Client: The target is an antitoxin from an Acidobacteriota bacterium.

Target sequence: MEKRLELIELPPNVRQLVAECEVSGKRTLFERDGKPVAILVSYDEYLALRETIDIANNPELRRQIDAAEEELKRNALMLPEDLFEG

Starting binder: SIEKLREAVELVEKSKAPTDFKEKNLTKLRKALTEAEESGGSEAAIEKFKKLYTEFYNALQNMIERYRKYFKEFIDNN

Computed backbone of the complex, before any changes:
């Protein structure tokens, strides 16, 4: 289990970097002697990257997502707003 | 109307969306549809279905958008 900190526990300059990452998705690359050693990404981007890796390792899931995209483009599923018109 | 809710479920059942995602959401939607049918179309039951359906639809769109943004674009460029 990873270590957990509330944003208020961080020094103000670090807190600002994390807040900007959360709001705008900006990444921060941390370096030591010009060599990358860590990167700050938003939690949403982290989850998206993990999901992308899972999809990359599963050809059937890739095919299903492509099919779902095509279904949405041709309105094969009912739009949520159409449920509200009754 | 309950007929539209039923139609929405039928279209999801026929969908080729990712199987585990689809079946998890269908379980919730079928239960909410049954509750709406048994209540004679109560406003509360219908609103519950509409909320669950909206969550499903938005989650599906977000899944596709993330896939397109991070994976499909990468594959197309290589």
């Amino acid at each position: 289990m990873e270590k957990r900190l509330e944003l208020i526990e961080l020094p103000p300059n670090v807190r600002q970097l994390v807040a900007e990452c959360e709001v705008s998705g900006k990444r921060t690359l941390f370096e030591r002697d010009g060599k990358p050693v860590a990167i700050l990404v938003s939690y949403d981007e982290y989850l998206a990257l993990r999901e992308t890796i899972d999809i990359a390792n599963n050809p059937e899931l890739r095919r299903q997502i492509d099919a779902a995209e095509e279904e949405l483009k041709r309105n094969a599923l009912m739009l949520p707003e159409d449920l509200f018109e009754g | 109307s309950i007929e539209k809710l039923r139609e929405a479920v039928e279209l999801v059942e026929k969908s080729k969306a990712p199987t585990d995602f689809k079946e998890k959401n269908l379980t919730k939607l079928r239960k909410a549809l049954t509750e709406a049918e048994e209540s004679g179309g109560s406003e509360a039951a219908i609103e519950k279905f509409k909320k669950l359906y909206t969550e499903f639809y938005n989650a599906l769109q977000n899944m596709i958008e993330r896939y397109r943004k991070y994976f499909k674009e990468f594959i197309d460029n290589n």

Consultant: Every structure and every verdict on binding here comes from prediction, not measurement.

Client: What does R66L do to the starting design?

Consultant: It comes out behind in the prediction. Arg66, on the binder's third helix, rests against the target's Ala48 and forms a salt bridge with its Glu51. Leucine keeps the Ala48 contact but has no charge, so losing the bridge is the likely cost.

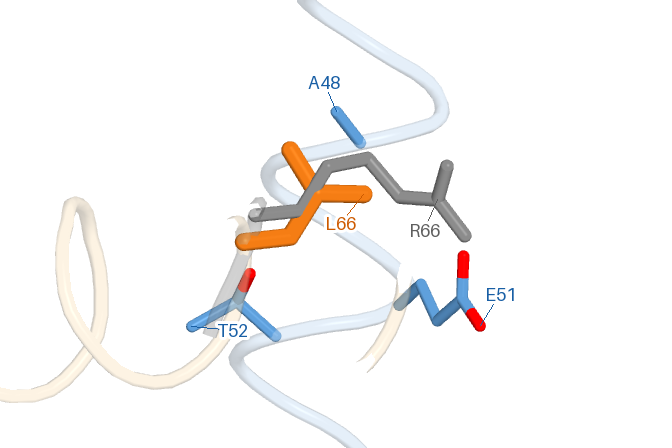
R66L beside the target's Ala48, Glu51 and Thr52, with the old side chain gray, the new one orange and target residues blue. Dashes in these pictures mark polar contacts in a single prediction; the text goes by what most predictions agree on, which may be fewer bonds.

Client: And T19L, R66Y and K72S together?

Consultant: This design also trails the start, with no reliable placement on the target. Originally, Thr19 on the binder's second helix hydrogen-bonds to the target's Gln64, while the binder's Arg66 and Lys72 pair with the target's Glu51 and Glu69. The substitutions remove a small hydroxyl side chain and two positive charges, and any of them could be responsible.

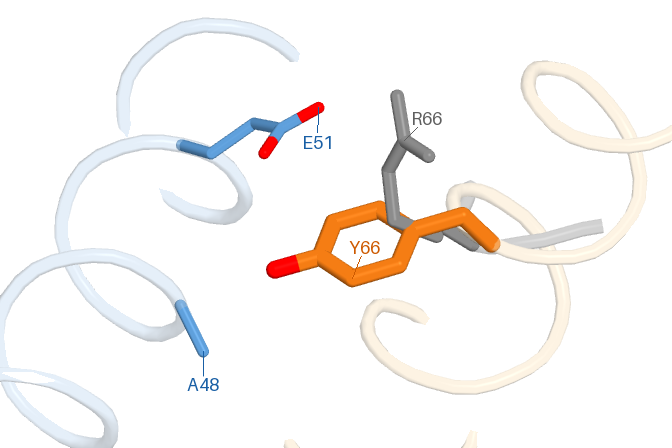
R66Y with the target's Ala48 and Glu51.

Client: What about E7D, A8P and L11P in the first helix?

Consultant: The prediction puts them far behind and finds no convincing complex. In the start, the binder's Glu7 and Ala8 lie against the target's Met78, and its Leu11 against the target's Leu77. Proline cannot donate a backbone hydrogen bond, so two of them plausibly break the helix that presents these contacts.

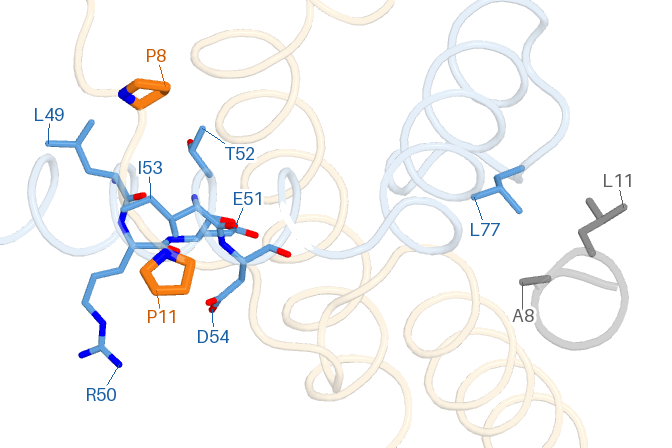
A8P and L11P laid onto the earlier design's pose, with target residues including Leu49, Thr52 and Leu77.

Client: How do T54V and Y57P fare?

Consultant: They fall far behind the start, leaving the binding position uncertain. On the binder's third helix, Thr54 touches the target's Pro80, and Tyr57 spans its Leu72, Leu79 and Pro80. I suspect the proline, which removes a broad ring and may bend the helix, but the valine's effect is not separated.

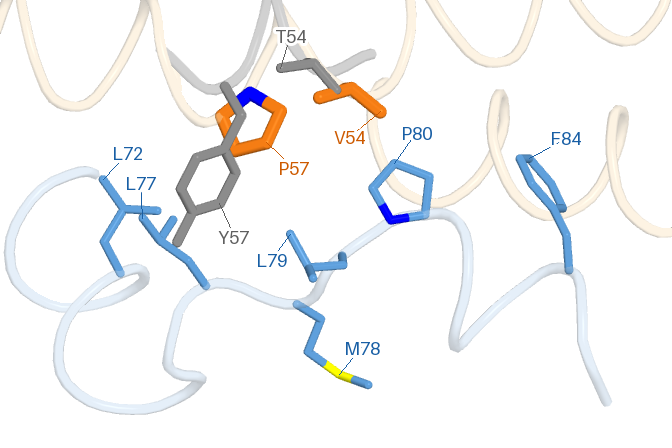
Y57P and T54V near the target's Leu72, Leu79 and Pro80.

Client: What happens with A17M?

Consultant: It comes out ahead in the prediction and becomes the current lead. Ala17, in the loop after the binder's first helix, only grazes the target's Gln64, Ala68 and Glu71. Methionine does likewise and also brushes the target's Leu77. Elsewhere, the binder's Arg68 adds packing against the target's Glu69, while its Lys16 and Phe56 lose contact with the target's Ala67 and Leu77. The longer side chain may fill spare room, but such light contacts do not clearly explain the gain.

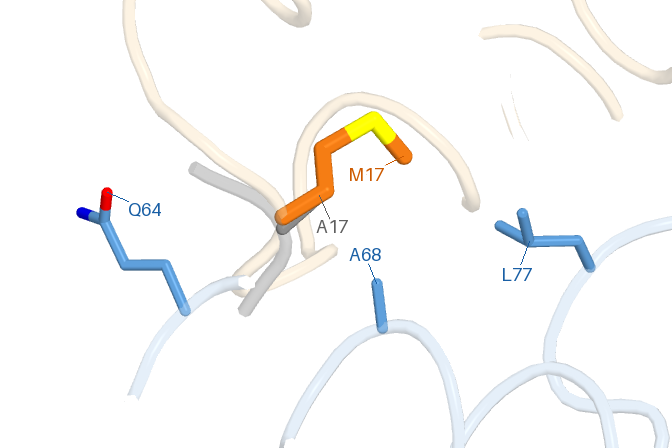
A17M with the target's Gln64, Ala68 and Leu77.

Client: And K50R on that lead?

Consultant: The two come out level, so Lys50 stays. At this position on the binder's third helix, both residues lie against the target's Leu83 and Phe84 and hydrogen-bond to the Leu83 backbone. Either long, positive side chain seems to serve.

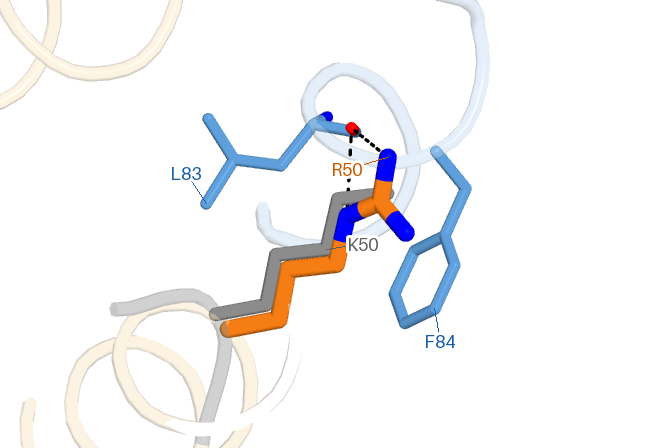
K50R against the target's Leu83 and Phe84.

Client: What does T19Y alone do?

Consultant: It drops far behind the current lead, and the modelled complex becomes unreliable. The binder's Thr19 hydrogen-bonds to the target's Gln64. Tyrosine also has a hydroxyl, but carries it at the end of a bulky ring, which probably cannot fit where the compact threonine sits.

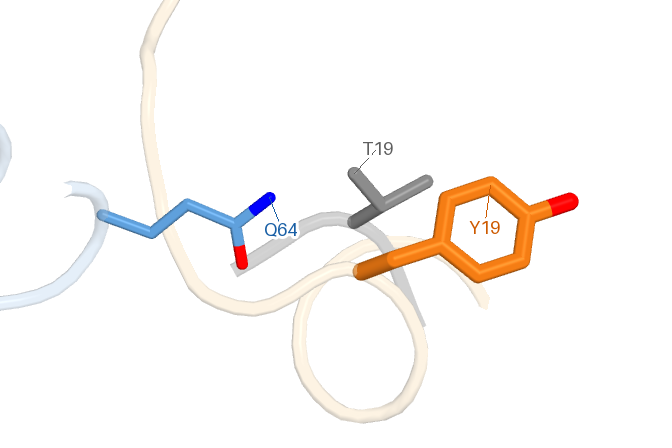
T19Y beside the target's Gln64.

Client: How about K16N with Y57F?

Consultant: That pair lands far behind in the prediction. The binder's Asn16 keeps lysine's backbone hydrogen bond to the target's Glu71, adds another, and touches Glu71 and Ala67, though the binder's Ser15 loses its own bond to Glu71. Phe57 keeps tyrosine's packing, and both it and the binder's Phe56 now touch the target's Leu77. These contacts do not account for so large a drop, and neither substitution can be singled out.

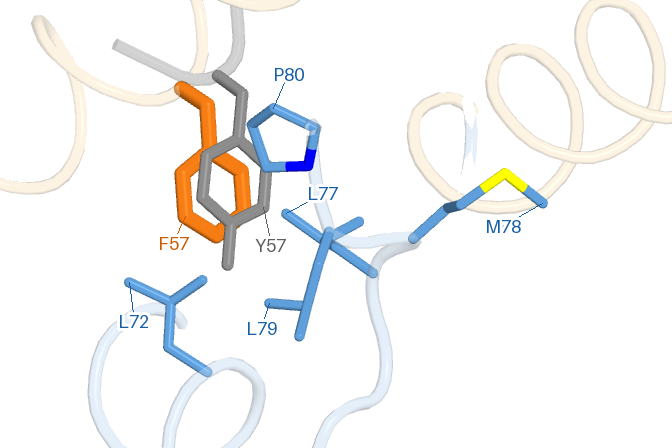
Y57F among the target's Leu72, Leu77, Leu79 and Pro80.

Client: What of K16Q, N62G and Y67F?

Consultant: The prediction places this design ahead, and all three carry forward in the current lead. In the binder's loop, Gln16 keeps the backbone bond to the target's Glu71, touches its Ala67 and hydrogen-bonds to its Arg63, a partner better suited to a neutral amide than to lysine. On the third helix, Phe67 retains tyrosine's packing against the target's Ile55 and Ile65 and adds Thr52 and Ala56, a largely nonpolar patch that should suit a ring without a hydroxyl. Binder position 62 makes no lasting target contact before or after. The binder's Phe56 regains the target's Leu77, while its Ser15 loses the bond to Glu71. The credit belongs to the set.

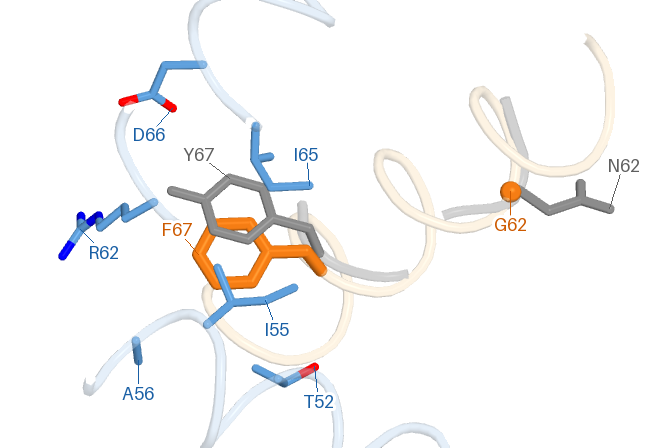
Y67F and N62G with target residues including Thr52, Ile55, Ala56 and Ile65.

Client: And K50E, I64V and R66H, all on the third helix?

Consultant: They finish far behind the current lead. The binder's Glu50 still lies against the target's Leu83 and Phe84 but cannot donate lysine's hydrogen bond. Val64 keeps isoleucine's contacts with the target's Ala68, Glu69 and Leu72. His66 gives up the salt bridge to the target's Glu51 and merely skims its Ala48 and Thr52. A new backbone bond from the binder's Gln16 to the target's Ala68 does not compensate. The missing bridge echoes R66L, though it may be only part of the cause.

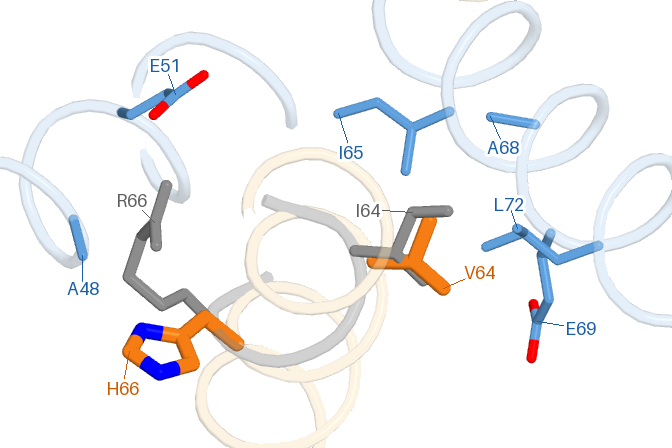
I64V and R66H with target residues including Ala48, Glu51, Ala68 and Leu72.

Client: Where do P18V, T19Y and K50Q end up?

Consultant: Far behind, without a dependable pose. In the lead, the binder's Pro18 nestles against the target's Leu61, Gln64 and Ile65, its Thr19 bonds to Gln64, and its Lys50 bonds to the backbone of the target's Leu83. T19Y alone is already very costly, so this says little about the other two.

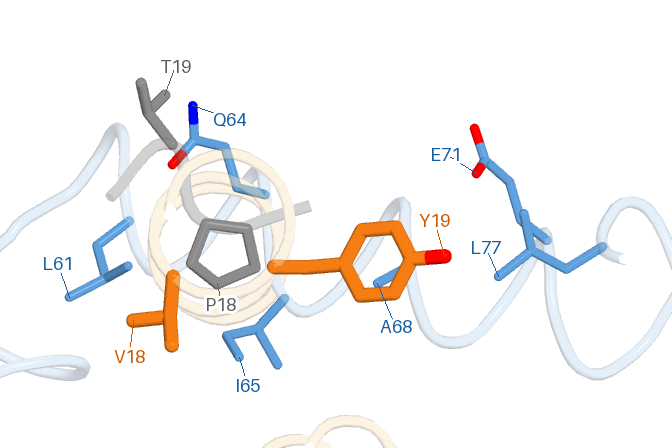
P18V and T19Y laid onto the earlier design's pose, near the target's Leu61, Gln64 and Ile65.

Client: What does L11F change?

Consultant: The prediction is about even, and Leu11 stays. On the binder's first helix, leucine touches the target's Leu77, and phenylalanine reaches both Leu77 and Met78. There appears to be room for a larger hydrophobic residue, but no reward for it.

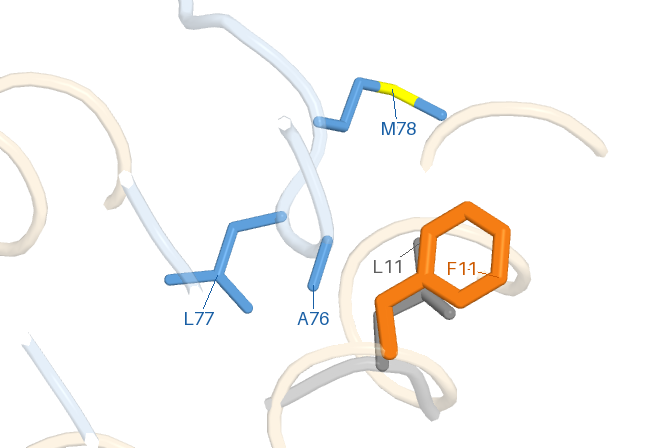
L11F beside the target's Ala76, Leu77 and Met78.

Client: And E73D?

Consultant: It comes out far behind the current lead. Glu73, late in the binder's third helix, forms a salt bridge with the target's Arg27, despite lying near the target's negative Glu45. Aspartate has the same charge but is one carbon shorter and holds no steady contact, so reach probably matters. The binder's Thr19 also loses its backbone bond to the target's Gln64.

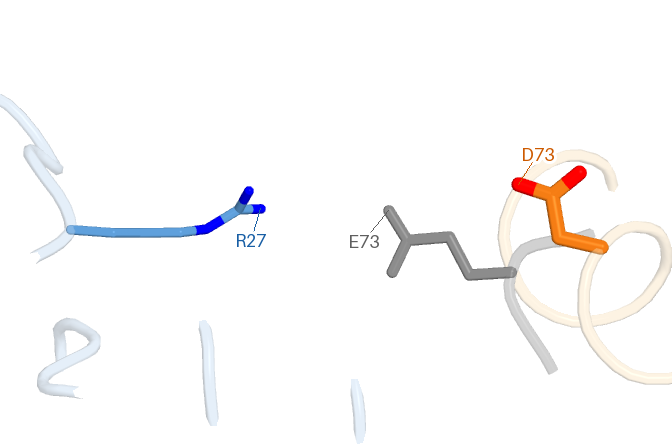
E73D with the target's Arg27.

Client: How does the design with K50E, Y53P and F67M do?

Consultant: The prediction leaves it far behind, with no trustworthy docking. In the lead, the binder's Tyr53 bonds to the backbone of the target's Met78 and covers Met78, Pro80 and Leu83. Proline removes that ring and probably distorts the third helix. Lys50's hydrogen bond donor and Phe67's ring disappear too, so the blame cannot be divided.

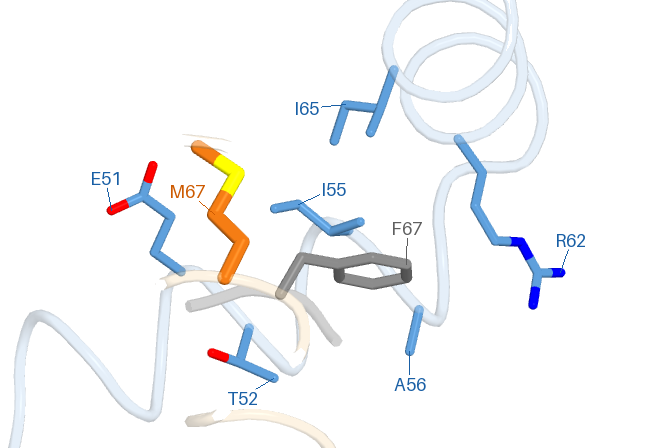
F67M with target residues including Thr52, Ile55, Ala56 and Ile65.

Client: What about K50I with F71Y?

Consultant: This design moves ahead in the prediction, and both substitutions join the current lead. The binder's Ile50 loses the bond to the target's Leu83 backbone but still packs against Leu83 and Phe84, suggesting that nonpolar contact can suffice there. Tyr71, on the same helix, keeps phenylalanine's contacts with the target's Ala56 and Arg62 and adds a hydrogen bond to Arg62. The binder's Ser15 regains its bond to the target's Glu71 and its Phe74 meets the target's Arg27, while its Phe56 leaves Leu77. Either substitution, or both, may supply the gain.

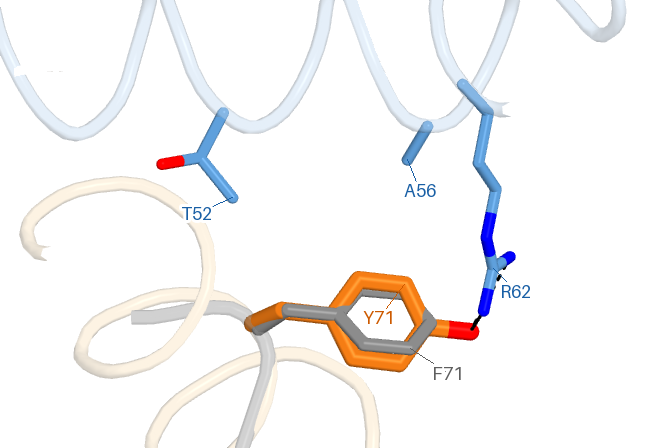
F71Y with the target's Thr52, Ala56 and Arg62.

Client: And M17A with P18L?

Consultant: The pair comes out behind, so the lead is unchanged. In the binder's loop, Ala17 no longer brushes the target's Leu77, and Leu18 keeps the target's Gln64 and Ile65 but loses its Leu61. The binder's Gln16 and Met63 also lose the target's Arg63 and Ile65, although new contacts form with the target's Leu72 and Leu77. Undoing A17M plausibly contributes, as may losing proline's rigidity.

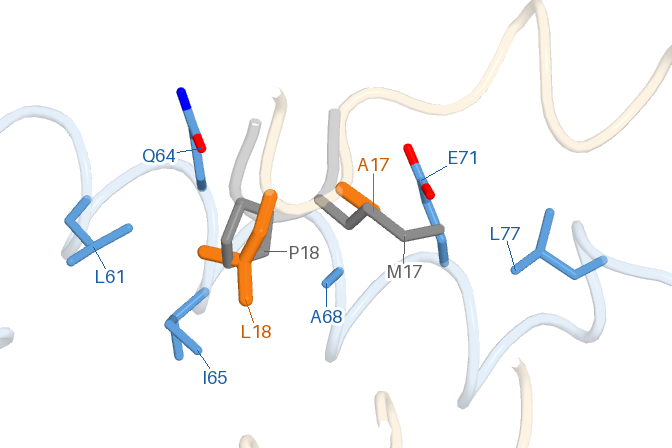
P18L and M17A with target residues including Leu61, Gln64, Ile65 and Leu77.

Client: Which design is best overall?

Consultant: The one carrying K16Q, A17M, K50I, N62G, Y67F and F71Y. It comes out far ahead of the start in the prediction, with a confidently modelled interface.

Final sequence: SIEKLREAVELVEKSQMPTDFKEKNLTKLRKALTEAEESGGSEAAIEKFIKLYTEFYNALQGMIERFRKYYKEFIDNN

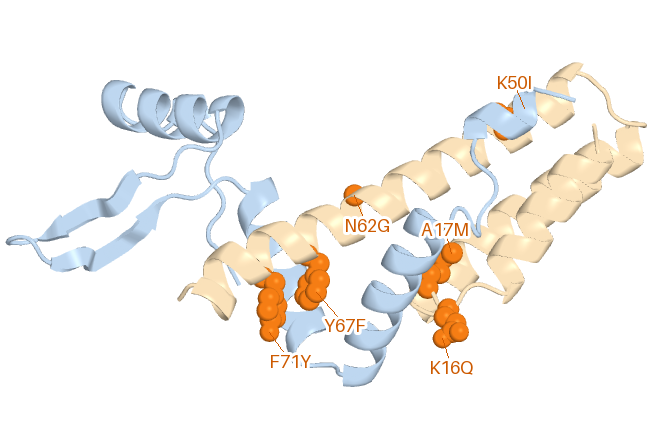
The whole final complex, with the target pale blue, the binder pale orange and side chains that differ from the start as orange spheres.

Client: What does this target want from a binder?

Consultant: The predictions favor a long, unbroken helix with a hydrophobic face. The binder's Phe49, Ile50, Tyr53 and Tyr57 cover the target's nonpolar residues from Leu72 to Phe84, helped by Ala8 and Leu11 on the first helix. Further along, they favor rings: the binder's Phe67 against the target's Ile55 and Ile65, Tyr70 against Leu49, and Tyr71 bonding to Arg62, though these are never tested singly.

They also favor charges with enough reach, namely binder Arg66 for the target's Glu51 and binder Glu73 for its Arg27. Around the binder's loop, the preferred combination is Gln16, Met17, Pro18 and a compact Thr19 bonding to the target's Gln64. Binder positions 11 and 50 allow some variation. The predictions argue against bulk at 19, losing the charge at 66, shortening the acid at 73, and combinations that put proline within the contacting helices.